# Changing a minibinder against a Swt1-like HEPN domain-containing protein

The target is a Swt1-like HEPN domain-containing protein from Bacillaceae.

Target sequence: MNTTEFMKEAYGVLYEIETGLRQYIELTMKTTYGVGWFIKAPLTMKYKPYTKHFDNFDYHELISMLRAYSCFDDIPKGVYSQLLMTVPTRNKIAHCKIVNEAEKVELQDTYKLLLKYISLPDEIIS

Starting binder sequence: ENYYVRILRRYLKKFEKLLKKLRKFKKKHGASEEILALIGQTRFQIIKIEPILFVADNPGKILDDDFLEDFTEDVIDSYEVIKKLFKEVQAKN

The two are predicted to dock like this:
Amino acid sequence: MNTTEFMKEAYGVLYEIETGLRQYIELTMKTTYGVGWFIKAPLTMKYKPYTKHFDNFDYHELISMLRAYSCFDDIPKGVYSQLLMTVPTRNKIAHCKIVNEAEKVELQDTYKLLLKYISLPDEIIS
Amino acid sequence: ENYYVRILRRYLKKFEKLLKKLRKFKKKHGASEEILALIGQTRFQIIKIEPILFVADNPGKILDDDFLEDFTEDVIDSYEVIKKLFKEVQAKN
Repeated sequence: MNTTEFMKEAYGVLYEIETGLRQYIELTMKTTYGVGWFIKAPLTMKYKPYTKHFDNFDYHELISMLRAYSCFDDIPKGVYSQLLMTVPTRNKIAHCKIVNEAEKVELQDTYKLLLKYISLPDEIIS
Repeated sequence: ENYYVRILRRYLKKFEKLLKKLRKFKKKHGASEEILALIGQTRFQIIKIEPILFVADNPGKILDDDFLEDFTEDVIDSYEVIKKLFKEVQAKN
């Protein structure tokens, strides 16, 4: 596997983690605070109002939300910690720096672990 | 240790100390909207800083200097804003 193909695979795993996390946060926050959650949630917690669109939140900001609101308390601290350990790898990918095999495996393991908490069956919603 | 990480450790302690002062003020003077907002904003900075220091404490995990610089500037600015607003609240009492 050449370097380009290796990095495309690493980016693909990161993409799944980040988009899955964003979707999970949005769904959970809507369920807890309603459709206006982006304004209501920080107001309820007495946090500073958000100043940028949720779609523009960086990876580490998404991860921080899991500690900021109690609706995410079901996520074990070990899962949170493992997500955090991928932040340096994410930053390397975002700057087109080469990640090694251990960093790619860490992303893959993190994604598999995260899926236990962000891939809730659609049948529950129905 | 990275220059910005050292600053962030210092500011984490500053925010923890500020949070204690804000909570004492609330207990003595009551839970105005202004003091509750300052408490919430201070707690949010602590929640934001702690994960970065956790990553920095792990051998082989290298946070990018550009990232740390931007993060640290925001933390410092936030501390100064909260401290200034707290002084204004104290002056009203």

All structures and binding effects described here are computed, not measured.

## 1. F44T

F44T likely makes the binder looser than the starting design, which is the current lead. In binder helix 2, F44 rests against target Y47. With threonine the complex cannot be modelled reliably, perhaps because so short a side chain cannot replace the ring's broad packing surface.

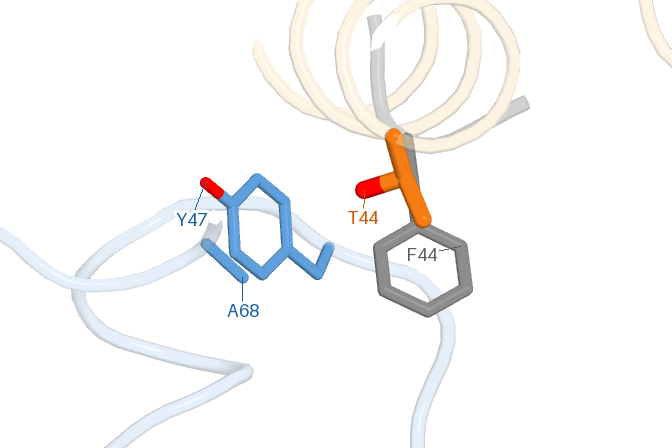
F44T beside target Y47 and A68, with the old side chain gray, the new one orange and target residues blue. Each close-up shows one of several predicted models, with close polar atoms joined by dashes; the text follows the consensus of the predictions, so the two can differ.

## 2. F44Y

With F44Y, the current lead is predicted to be outperformed by a wide margin. Tyrosine keeps the ring against target Y47 and adds a hydroxyl. Binder I47 gains target A68 and binder F54 gains target L84, while binder P51 loses target Y80. The shifts suggest that helix 2 seats better overall. This variant becomes the current lead.

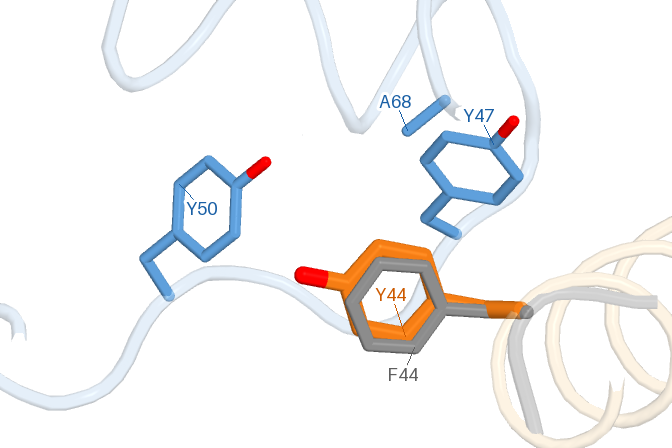
F44Y with target Y47, Y50 and A68.

## 3. I62L

With I62L, the binder's predicted affinity falls. Both side chains at this loop position only graze target P88, so the contacts do not explain the loss. The binder keeps I62.

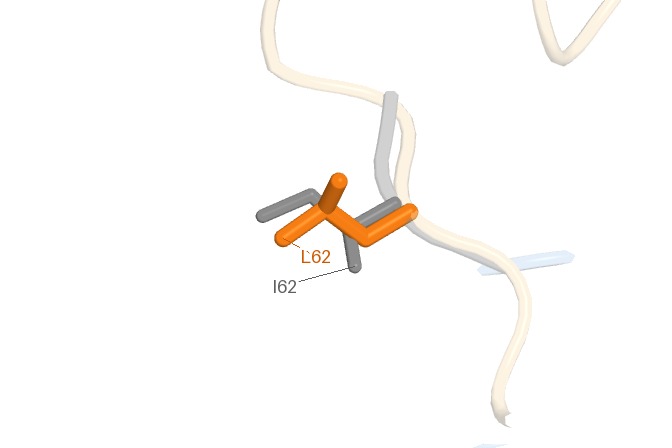
I62L, with no target residue close enough to draw.

## 4. L36I

L36I likely makes the binder much looser than the current lead. Either residue in helix 2 lies against target K46. Isoleucine branches nearer the backbone and suits helices less well, which may matter more than the unchanged contact suggests. L36 stays.

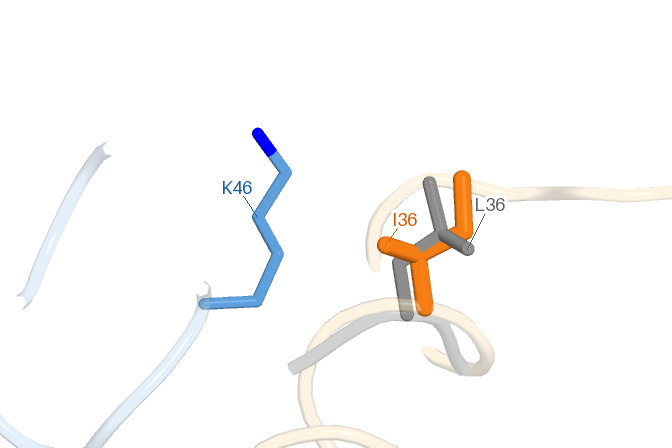
L36I next to target K46.

## 5. I62Y

Against I62Y, the current lead is expected to be by far the better binder. Tyrosine, like isoleucine, makes only glancing contact with target P88. Since leucine also fares poorly, I62 may help shape the binder's loop, and it is retained.

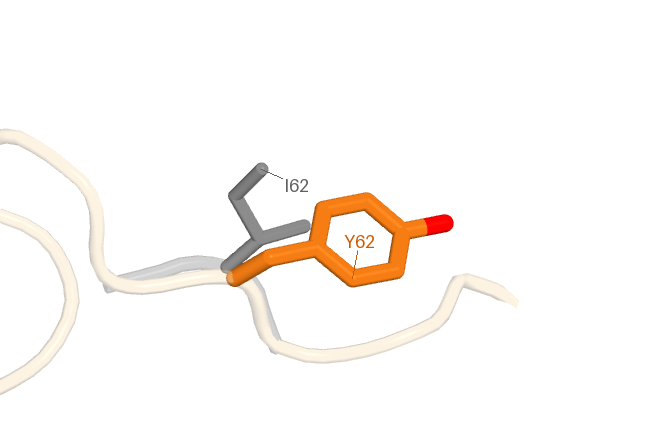
I62Y, with no target residue within drawing range.

## 6. L36Y

With L36Y, computed affinity drops. The ring meets target K46 just as leucine does, with no new partner for its extra bulk. Taken with L36I, this suggests that leucine's particular shape fits best, and the current lead stands.

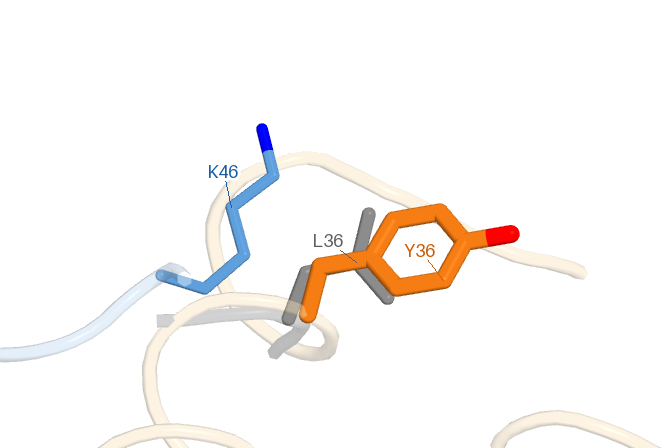
L36Y next to target K46.

## 7. I47R

I47R likely weakens binding greatly. In helix 2, binder I47 nestles against target R67 and A68, whereas the arginine variant yields no dependable binding pose. A long, positively charged side chain plausibly crowds this spot and repels target R67. The change is dropped.

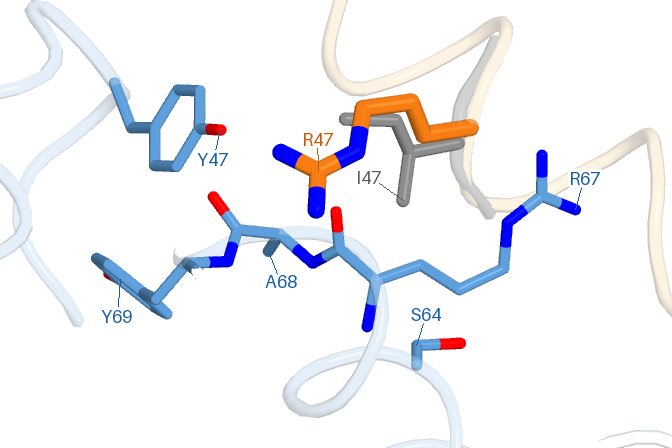
I47R, laid onto the earlier design's pose, with target Y47, S64, R67, A68 and Y69.

## 8. P51Y

With P51Y, the current lead remains the far better binder in the prediction. Binder P51, in helix 2, sits against target L84. The tyrosine variant cannot be placed on the target with confidence, possibly because its ring needs more room than the site offers. P51 is kept.

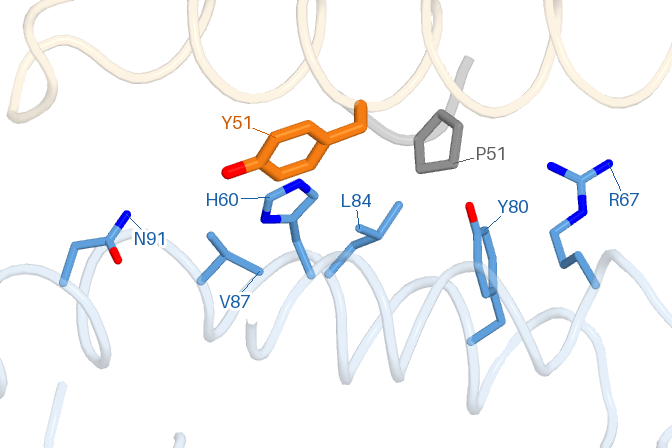
P51Y among target H60, R67, Y80, L84, V87 and N91.

## 9. R43F

With R43F, the binder's modelled affinity declines. Binder R43, in helix 2, only brushes target M45 and Y47, while phenylalanine packs against that tyrosine. The added contact may not repay swapping a well-solvated charge for a greasy ring at the interface edge. R43 stays.

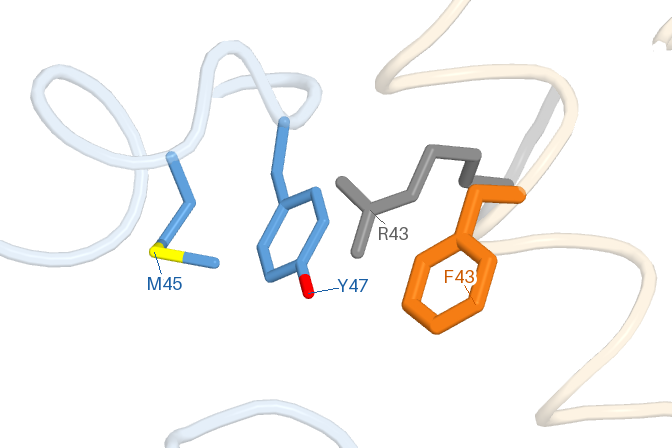
R43F near target M45 and Y47.

## 10. L85E

L85E likely makes the binder tighter than the current lead. Neither residue at this helix 3 position touches the target consistently, so direct contacts do not explain the gain. Glutamate may offer a longer-range attraction to the target's lysine-bearing loop. The change is carried forward.

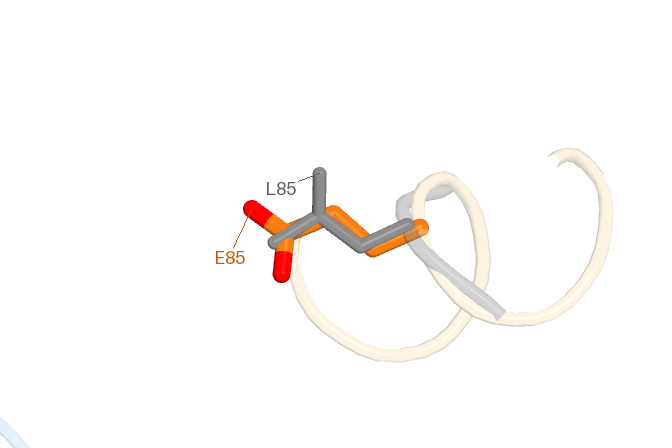
L85E, with no target residue near enough to show.

## 11. F54Y

F54Y is predicted to roughly match the current lead. Both rings, in helix 2, cover target S81, L84 and M85. The shared ring appears to do the work, with no evident benefit from the hydroxyl. The binder keeps F54.

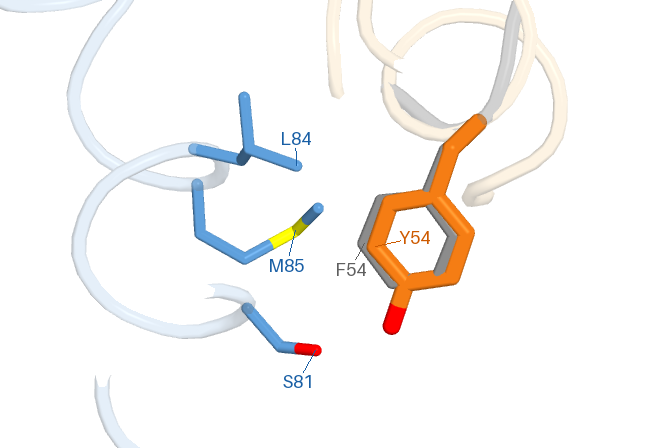
F54Y against target S81, L84 and M85.

## 12. N58T

With N58T, predicted affinity rises. Threonine preserves this loop position's contact with target M85, and binder F67 gains target N91. Its methyl group may suit the nonpolar methionine better than an amide does, while its hydroxyl keeps the position polar. This variant is now the current lead.

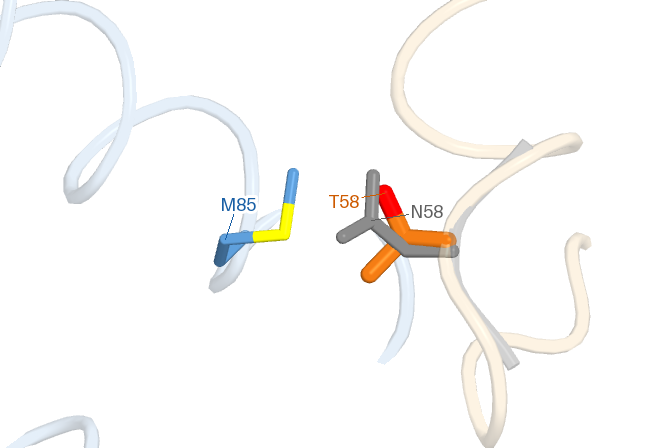
N58T beside target M85.

## 13. F71H

F71H likely loosens binding relative to the current lead. Binder F71, in helix 3, leans on target H60. Histidine keeps that contact and adds a hydrogen bond to it, while binder F67 trades target N91 for V87. The bond may not cover the cost of shedding water from a more polar ring. F71 remains.

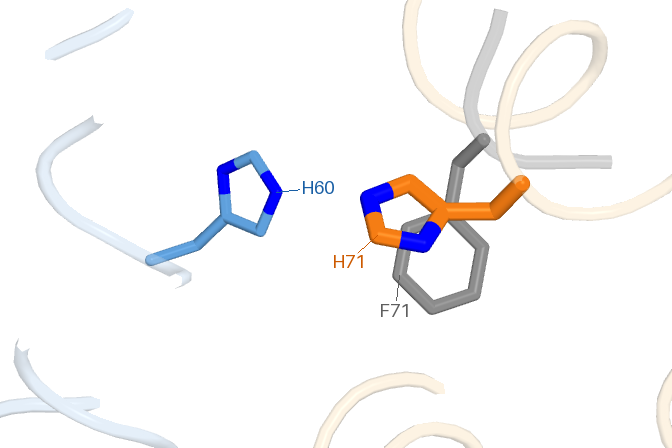
F71H beside target H60.

## 14. I47W

The current lead is expected to bind far better than the I47W variant. Isoleucine's fit against target R67 and A68 gives way to a complex with no trustworthy pose. Arginine does the same, so excess size is a plausible shared cause. The change is set aside.

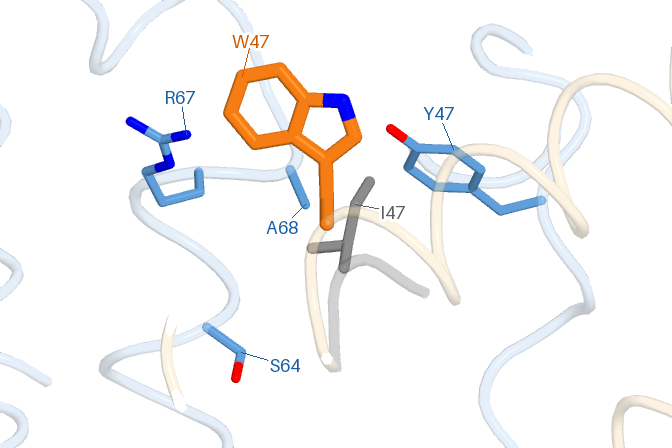
I47W with target Y47, S64, R67 and A68.

## 15. T58I

With T58I, computed affinity falls. Although more hydrophobic, isoleucine only skims target M85. Binder F54 and K61 also lose their packing on that methionine, and binder L63 leaves target P88, though binder D64 gains target H95. The larger side chain seems to displace the loop, so T58 stays.

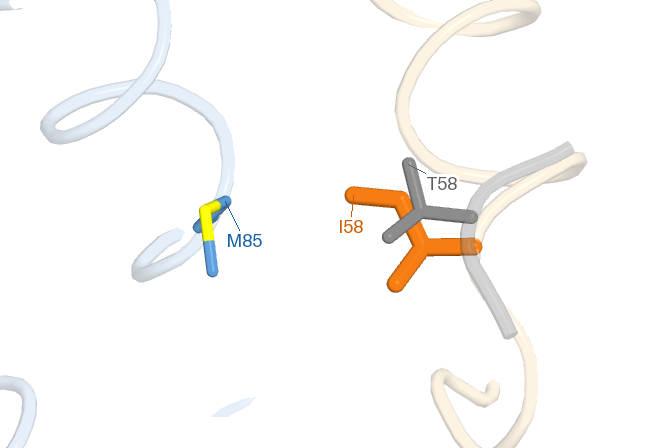
T58I beside target M85.

## 16. G40A

G40A likely leaves the binder neither tighter nor looser. In helix 2, glycine hardly reaches target M45, K46 and Y47, whereas alanine's methyl settles against the latter two. Binder Q41 also gains target Y47, and binder E85 forms a salt bridge with target K48. Why these additions bring no clear benefit is not apparent. G40 is kept.

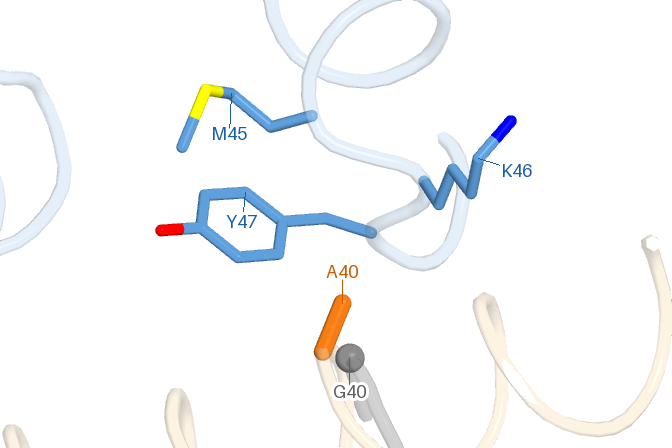
G40A near target M45, K46 and Y47.

## 17. P51N

With P51N, the current lead is about matched in predicted binding. Proline at this point contacts target Y80 and L84. Asparagine keeps the packing on L84 and hydrogen-bonds to target S64 and Y80. Binder Y44 gains packing and a hydrogen bond with target Y50, while binder F67 loses target N91. The cost of burying an amide may offset the new bonds, though asparagine seems compact enough to fit where tyrosine does not. P51 stays.

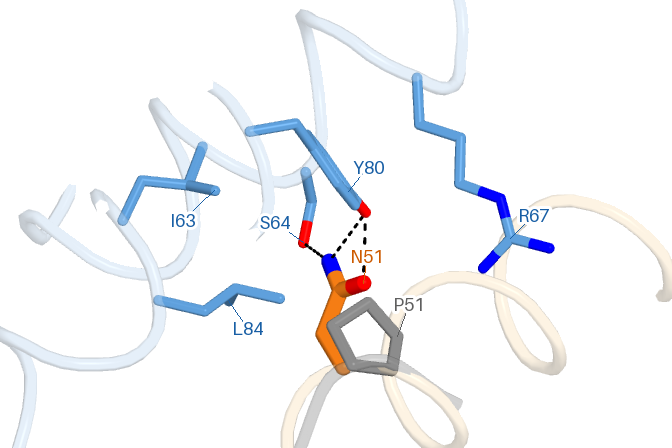
P51N among target I63, S64, R67, Y80 and L84.

## The resulting design

The best design overall is the variant from section 12, carrying F44Y, L85E and N58T. It is predicted to bind far better than the starting design, and its interface is modelled with confidence.

Final binder sequence: ENYYVRILRRYLKKFEKLLKKLRKFKKKHGASEEILALIGQTRYQIIKIEPILFVADTPGKILDDDFLEDFTEDVIDSYEVIKKEFKEVQAKN

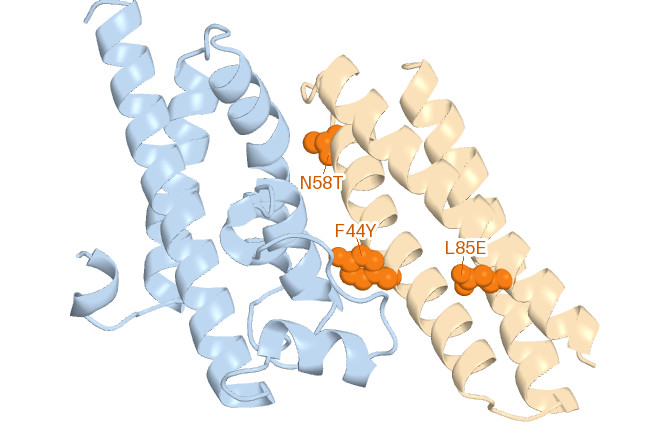
The final complex, with the target pale blue, the binder pale orange and the side chains that differ from the start as orange spheres.

## What this target wants from a binder

The predictions favor close packing along binder helix 2. Position 44 does best with an aromatic ring against target Y47 and A68, with tyrosine well ahead of phenylalanine. Position 47 favors compact, nonpolar isoleucine against target R67 and A68. Position 51 accepts proline or asparagine by target Y80 and L84, and position 54 takes phenylalanine or tyrosine over target S81, L84 and M85.

Beyond that helix, the models prefer small, polar threonine at loop position 58 against target M85, and phenylalanine over histidine at 71 against target H60. Away from steady contact, they favor glutamate over leucine at binder position 85.

Other modelled contacts involve residues that are never varied, so their preferences are untested. Binder E33 pairs with target K46, and binder Q41 lies against target K48. Binder K61 forms a salt bridge with target E106 and a hydrogen bond to the backbone of target M85. Binder V55 and L63 meet target P88, and binder F67 meets target H60 and N91.

The predictions argue against threonine at binder position 44, bulky residues at 47 and 51, and isoleucine at 58. They also favor leaving binder L36, R43 and I62 alone, despite their modest contact with the target. Added contacts or hydrogen bonds, as at binder positions 40, 43, 51 and 71, do not by themselves improve predicted binding.